User: My target is a cupin from Bacillaceae. The site is a largely hydrophobic stretch of strands with flanking loops, and my binder is a helical minibinder of 75 residues.

Target: MKLYQYAQRKTDSMLYQSYHFNTILSQTGDVKINYISLAPYDYAPKTEATIPKLLLIISGEGWIANSEGRIYVNFGEAVFWKAGEYVEFGSADGMTCISIEGFEISPDTWLQVLHKGTTSS

Starting design: IFPLYEFLKVIYERVRARPKTRRERLIVEVLGRALNEIERLSREEGNDAAIRREYPANEAIQIIVSFLREVARMD

Predicted starting complex, target first:
């Protein structure tokens, strides 16, 4: 499981444009996209990812879980799971996500890795 | 490989049905404009090429992320 920041703070938003990162791809496998809307106190039950999965947080806030614990997530952040990793996430106040699944998804090549623990105090 | 237009349309229709936040309303605006531009290009070309265009996975995701970045700038 890796976290990424896809939308930066306004002070740093001018470093790269999306087109600059998008010009190098020539081929990928199939991609499936799902819209996920979690009501307050909804969660996705722990499920093994059979193929790589990217979750984009597009509204609200919540948590993601793995064997190491829970990590707070909000808008502008993304979560990536390799095949074989366990997927579990939820939200106390509601959260909207876009789930993207595909064999060739490799966010490390175009997203900035985000290192953070649990909710800051 | 899937057509980007259909993915954007699915997201747009789902968010548009019941936006709960300002950010979700902005997503509807941004995606709505993107869909209109694709539809306009198809109309100008007299075919469905822009609507049916398929993208590699990482490219499609980067395009979706670029729309979400636009929403972030508006919020």
């Amino acid at each position: 499981m890796k976290l990424y920041q896809y939308a930066q703070r306004k002070t740093d938003s001018m470093l790269y444009q999306s087109y600059h990162f998008n010009t190098i791809l020539s081929q990928t496998g199939d991609v499936k996209i799902n819209y996920i809307s979690l009501a307050p106190y909804d969660y996705a039950p722990k499920t093994e990812a059979t193929i790589p999965k990217l979750l984009l947080i597009i509204s609200g806030e919540g948590w993601i879980a793995n064997s190491e614990g829970r990590i707070y997530v909000n808008f502008g952040e993304a979560v990536f799971w390799k095949a074989g990793e366990y997927v579990e996430f939820g939200s106390a106040d509601g959260m909207t996500c876009i789930s993207i699944e595909g064999f060739e998804i490799s966010p490390d090549t175009w997203l900035q890795v985000l290192h953070k623990g649990t909710t800051s105090s | 490989i899937f057509p980007l237009y259909e993915f954007l349309k699915v997201i747009y229709e789902r968010v548009r049905a019941r936006p709960k936040t300002r950010r979700e309303r902005l997503i509807v605006e941004v995606l709505g404009r993107a869909l209109n531009e694709i539809e306009r290009l198809s109309r100008e070309e007299g075919n469905d090429a822009a609507i049916r265009r398929e993208y590699p996975a990482n490219e499609a995701i980067q395009i979706i992320v670029s729309f979400l970045r636009e929403v972030a700038r508006m919020d």

Reply: All structures and outcomes here are computed, with nothing measured in a lab. Each trial mutates the incumbent, the best binder so far, and is compared with it.

User: Should I expect Ile11 to Val, Gln62 to Trp and Arg69 to Tyr to leave binding intact, or change it?

Reply: Change it, much for the worse in the prediction. Originally, Ile11 rests on target Ile33 and Ile98, Gln62 lies against target Trp110, and Arg69 hydrogen-bonds to the backbone of target Tyr6. The variant has no reliable pose, and no single mutation can be blamed.

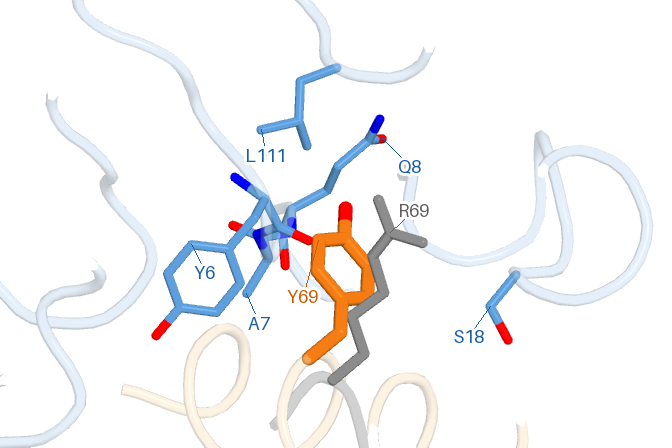
Arg69 to Tyr, overlaid on the earlier pose, with the old side chain gray, the new one orange, and target residues including Tyr6 and Ala7 blue. Dashes in these pictures mark polar contacts in a single prediction; some don't hold up in repeat predictions, and the text doesn't count them.

User: Is the Glu59 to Tyr variant predicted to be the better binder?

Reply: No, predicted far worse. Glu59 only grazes target Leu25, yet with tyrosine the binder cannot be placed reliably. That faint contact doesn't explain the loss.

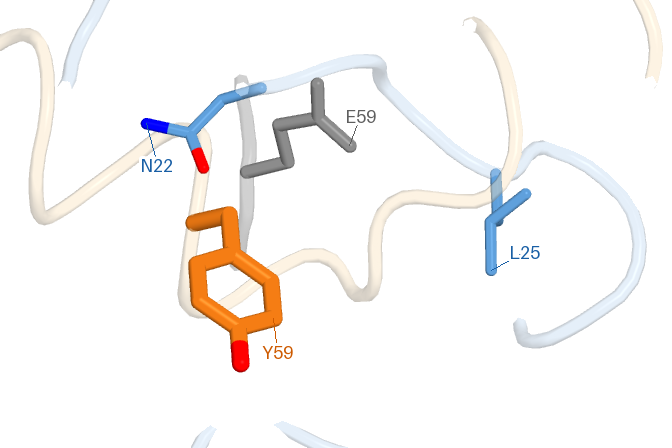
Glu59 to Tyr, with target Asn22 and Leu25.

User: Which direction does binding move with Arg14 to Ala?

Reply: Upward in the prediction, making this the incumbent. Both side chains touch target Tyr35 from the first helix. A methyl group may fit against that ring without the cost of confining a long, charged chain.

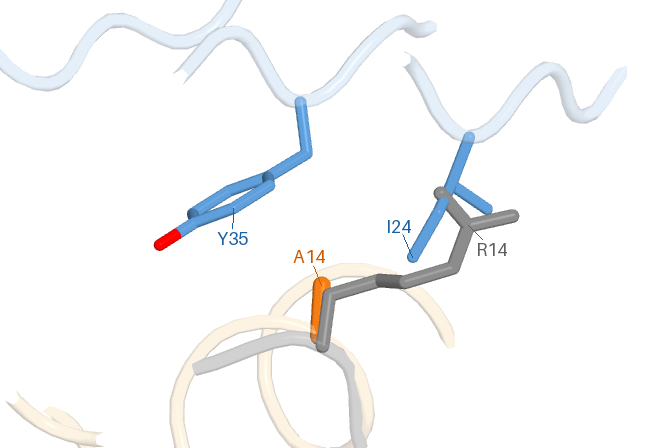
Arg14 to Ala, with the old binder overlaid on the new pose beside target Ile24 and Tyr35.

User: I'm worried Arg18 to Ile, Gln62 to Tyr and Leu68 to Trp might wreck binding. Should I be?

Reply: Yes, binding is predicted to worsen sharply. In the incumbent, loop residue Arg18 meets target Tyr19, Gln62 meets target Trp110, and Leu68 sits against target Tyr6 and Ile58. No dependable pose remains. Tryptophan could crowd the leucine's spot, but that mutation isn't isolated.

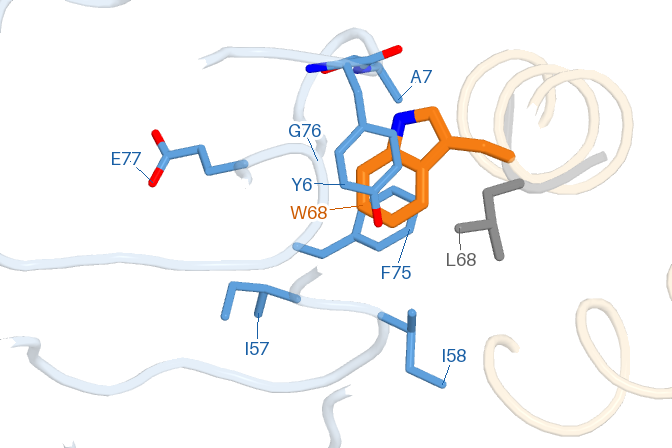
Leu68 to Trp, overlaid on the earlier pose near target Tyr6, Ile58 and Phe75.

User: Is the Phe7 to Leu variant worse at binding than the incumbent?

Reply: Yes, predicted worse. From the first helix, Phe7 spans target Thr28, Val31 and Ile33, while leucine keeps only Ile33. The broad ring probably covers this strand surface better.

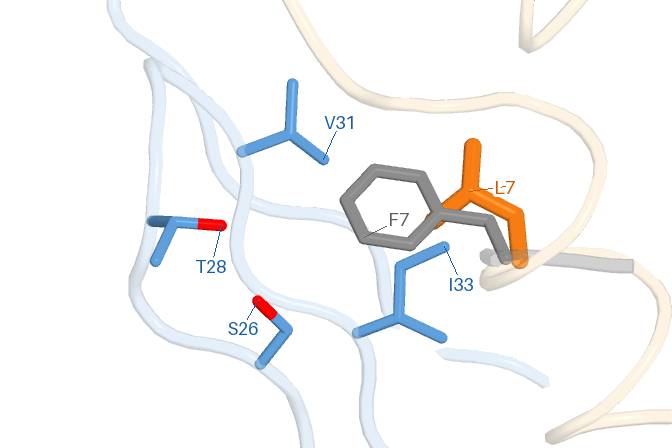
Phe7 to Leu, with target Thr28, Val31 and Ile33.

User: Should I expect Lys20 to Gln to change binding?

Reply: Expect it to stay about the same, so Lys20 is kept. This loop lysine touches target Ser18 and hydrogen-bonds to target Ser37, whereas glutamine merely brushes target Leu15, Tyr16 and Ser37. The bond may be worth little because water competes for it.

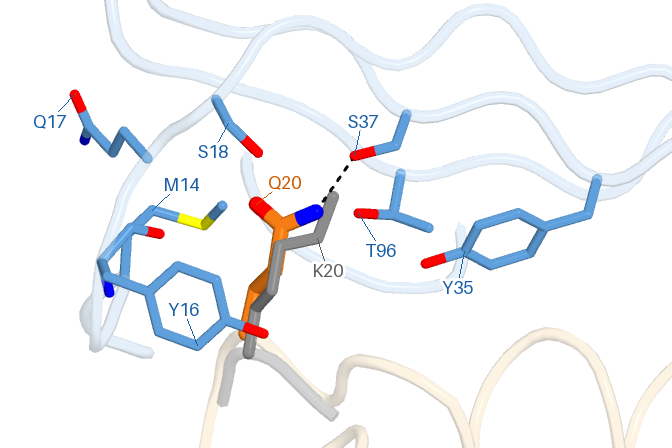
Lys20 to Gln, with target Tyr16, Ser18 and Ser37.

User: Is Arg69 to Trp predicted to give the better binder?

Reply: No, predicted far worse. Arg69, on the fourth helix, hydrogen-bonds to the backbone of target Tyr6. Tryptophan instead lies on target Ala7 and Gln8, bonding to the latter's backbone. The binder shifts, and its losses include Arg23's salt bridge to target Asp12 and Val65's contact with target Trp110. The rigid ring seems to fit only at the expense of the wider interface.

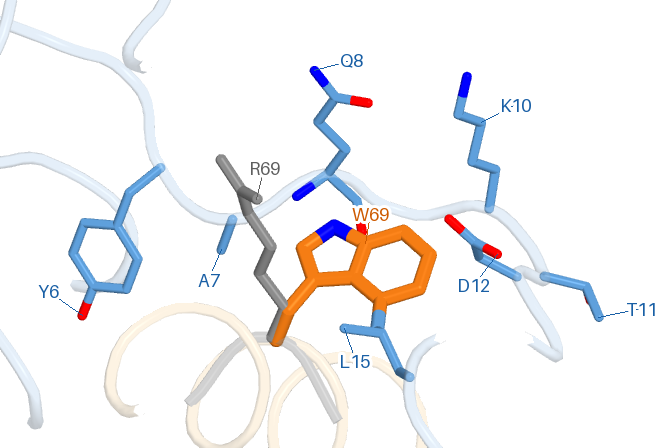
Arg69 to Trp, with the old binder overlaid on the new pose near target Tyr6, Ala7 and Gln8.

User: Which way does binding move with Ile1 to Lys, Ile61 to Thr and Leu68 to Val?

Reply: Steeply downward, as modelled. Position 1 loses a glancing contact with target Asp30, while Val68 still reaches target Tyr6 and Ile58. Ile61 touches target Ile100, Ile105 and Trp110, but threonine retains only Trp110. A smaller, polar residue in that oily cluster is a plausible cause, though the other mutations may contribute.

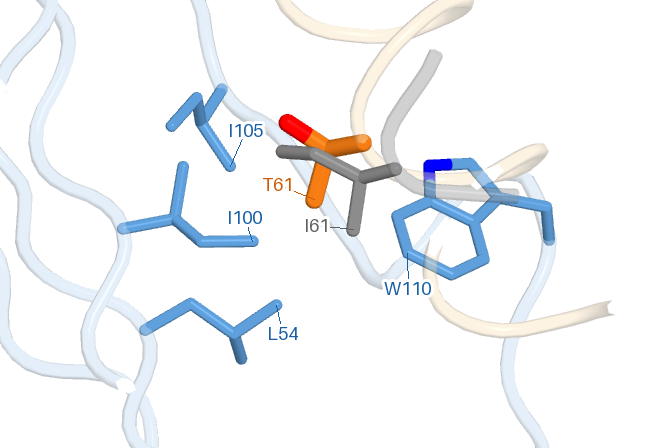
Ile61 to Thr, with target Leu54, Ile100, Ile105 and Trp110.

User: Should I worry about Ile61 to Met on its own?

Reply: Yes, predicted binding falls a long way. Isoleucine's fit against target Ile100, Ile105 and Trp110 gives way to an uncertain pose. Methionine is also hydrophobic, so the compact, branched shape probably matters at this fourth-helix position.

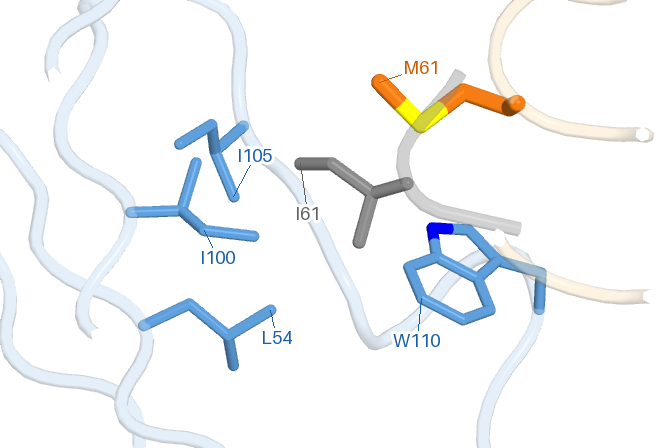
Ile61 to Met, overlaid on the earlier pose among target Ile100, Ile105 and Trp110.

User: Is the Phe2 to Val variant worse than the incumbent?

Reply: No, it's predicted better, and Val2 is carried forward with Ala14. Either residue touches target Val31, but now binder Ile1 hydrogen-bonds through its backbone to target Asp30, and binder Glu6 reaches target Thr28. The smaller side chain may let the N-terminal loop settle closer.

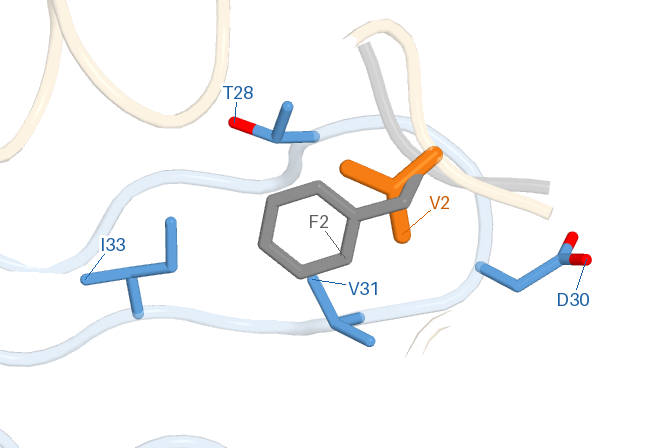
Phe2 to Val, with target Thr28, Asp30 and Val31.

User: Should Ala14 to Thr leave binding intact, or change it?

Reply: Change it, for the worse by prediction. Threonine still meets target Tyr35, but some contacts elsewhere disappear, including binder Glu6 with target Thr28 and binder Phe7 with target Ile100. Its branched side chain may be too bulky here, and it suits a helix less well than alanine.

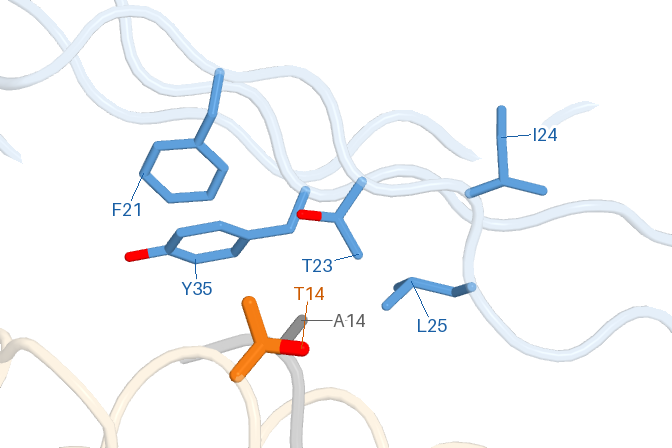
Ala14 to Thr, with target Ile24, Leu25 and Tyr35.

User: Is the Asn58 to His variant predicted to bind better?

Reply: No, predicted worse. Early in the fourth helix, Asn58 hydrogen-bonds to target Trp110 and to the backbone of target Glu104 and Ser106. Histidine just leans on Trp110. Asparagine's small amide both donates and accepts hydrogen bonds, in a geometry the ring apparently cannot copy.

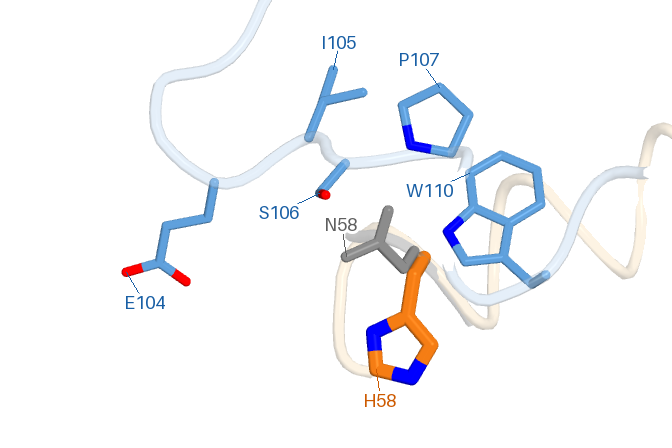
Asn58 to His, with target Glu104, Ser106 and Trp110.

User: Which direction does binding move with Ala57 to Tyr?

Reply: Far downward, in the prediction. Ala57 lightly brushes target Val31 and Glu104. Tyrosine presses on both and on target Gly102, but the binder moves and its Ile1 loses the bonds to target Asp30. The ring probably acts as a wedge.

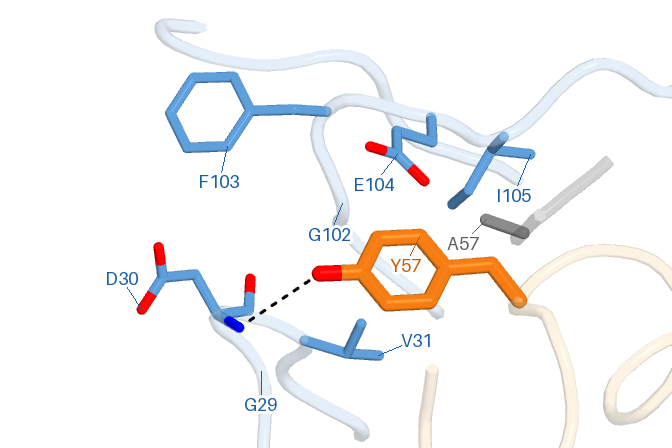
Ala57 to Tyr, with target Val31, Gly102 and Glu104.

User: I'm worried about Val2 to Ser, Glu6 to Asp and Ala57 to His together. Should I be?

Reply: Yes, binding is predicted to be much weaker. Beforehand, Val2 touches target Val31, Glu6 touches target Thr28, and Ala57 sits near target Glu104. Afterward, no pose is trustworthy. Crowding at 57 would agree with the tyrosine trial, but the effects can't be separated.

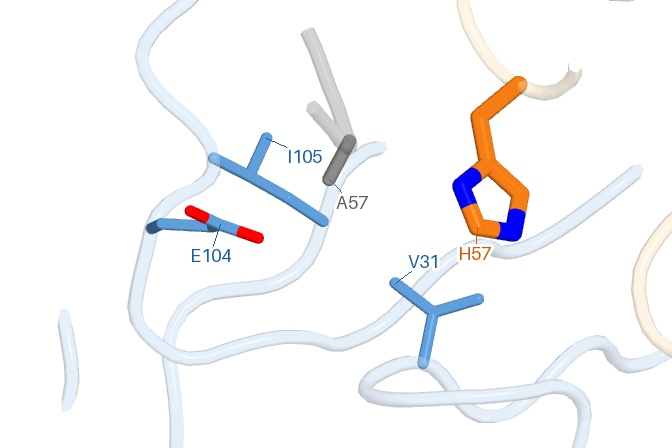
Ala57 to His, overlaid on the earlier pose near target Val31, Glu104 and Ile105.

User: Is the Ile1 to Leu variant worse than the incumbent?

Reply: No, they're predicted comparable, and the incumbent stays. Leucine only skims target Thr28 and gives up the hydrogen bonds to target Asp30. Those bonds may be dispensable, or offset by binder Val10's new contact with target Leu25.

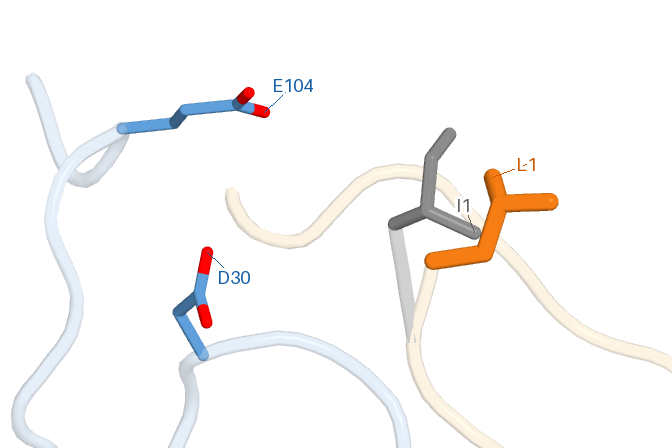
Ile1 to Leu, with target Asp30 and Glu104.

User: Should I expect Ile1 to Gly, Arg18 to Asn and Gln62 to Ile to leave binding intact, or change it?

Reply: Expect a change for the better, and all three join the incumbent. Gly1 lacks the bonds to target Asp30, position 18 trades faint contacts with target His20 and Tyr35 for one with Tyr19, and Ile62 rests on target Trp110 as glutamine did. Binder Glu6 and Lys20 gain hydrogen bonds to target Ser26 and Tyr35, respectively. Nonpolar isoleucine may suit the tryptophan ring better, but the credit belongs to the set.

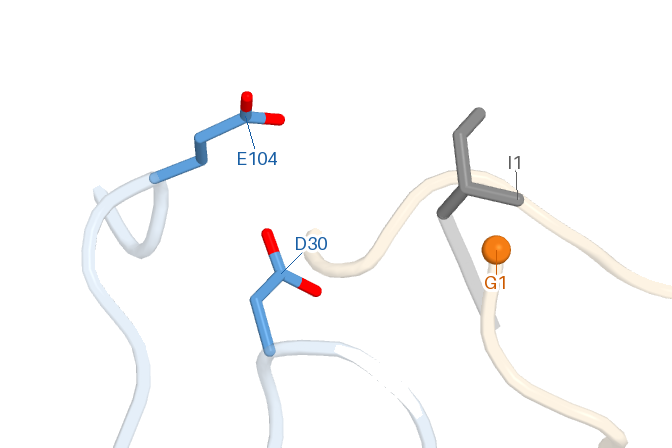
Ile1 to Gly, with target Asp30 and Glu104.

User: Is the Ala14 to Trp variant predicted to be the better binder?

Reply: No, predicted far worse. Tryptophan keeps the contact with target Tyr35, but the binder is displaced, losing the bonds from Glu6 to target Ser26 and from Lys20 to target Tyr35. With arginine and threonine also behind alanine, space here appears limited.

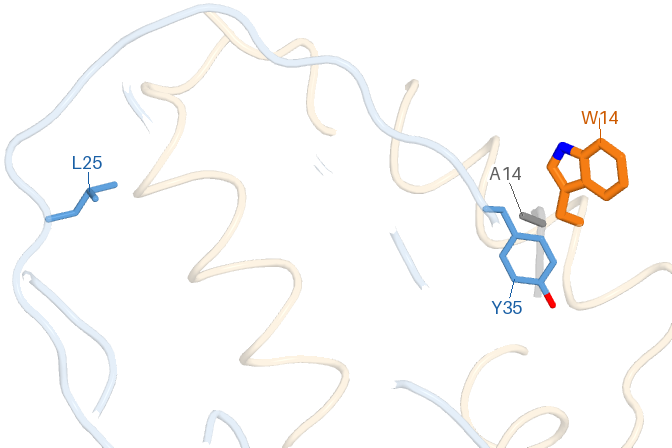
Ala14 to Trp, with target Leu25 and Tyr35.

User: Which design ranks highest overall?

Reply: The one carrying Ile1 to Gly, Phe2 to Val, Arg14 to Ala, Arg18 to Asn and Gln62 to Ile. It is predicted to bind far better than the start, with a confidently modelled interface.

Its sequence: GVPLYEFLKVIYEAVRANPKTRRERLIVEVLGRALNEIERLSREEGNDAAIRREYPANEAIIIIVSFLREVARMD

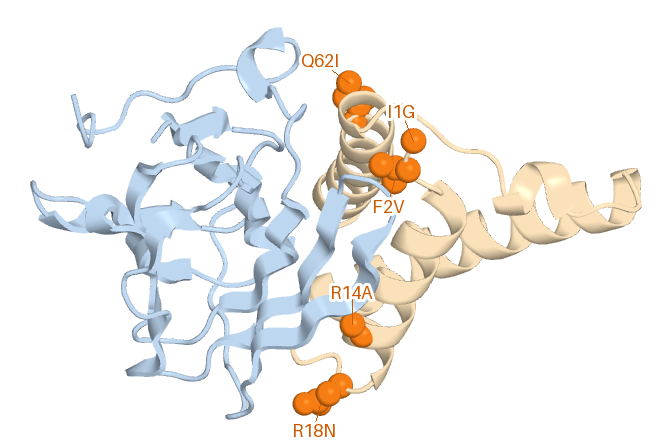
The final complex, with the target pale blue, the binder pale orange and side chains that differ from the start as orange spheres.

User: What does this target want from a binder?

Reply: The predictions favor closely fitted hydrophobic side chains: isoleucine at binder position 61 against target Leu54, Ile100, Ile105 and Trp110, and phenylalanine at 7 over target Val31 and Ile33. At the target's loops they favor polar partners for the backbone, with Asn58 bonding to target Glu104 and Ser106, and Arg69 to target Tyr6.

Smaller residues are preferred elsewhere on the binder: alanine at 14 and 57, and valine at 2. Its Ile11, Ile62, Val65 and Leu68 extend the hydrophobic face, and its Glu24 bonds to target Ser59 and Thr96, though none is tested alone. Binder positions 1 and 20 tolerate some change.

The predictions argue against bulk at 14 or 57, tyrosine at 59, tryptophan at 69, and replacing Ile61 with even the similarly oily methionine. A large ring can add local contacts while moving the rest of the binder out of place.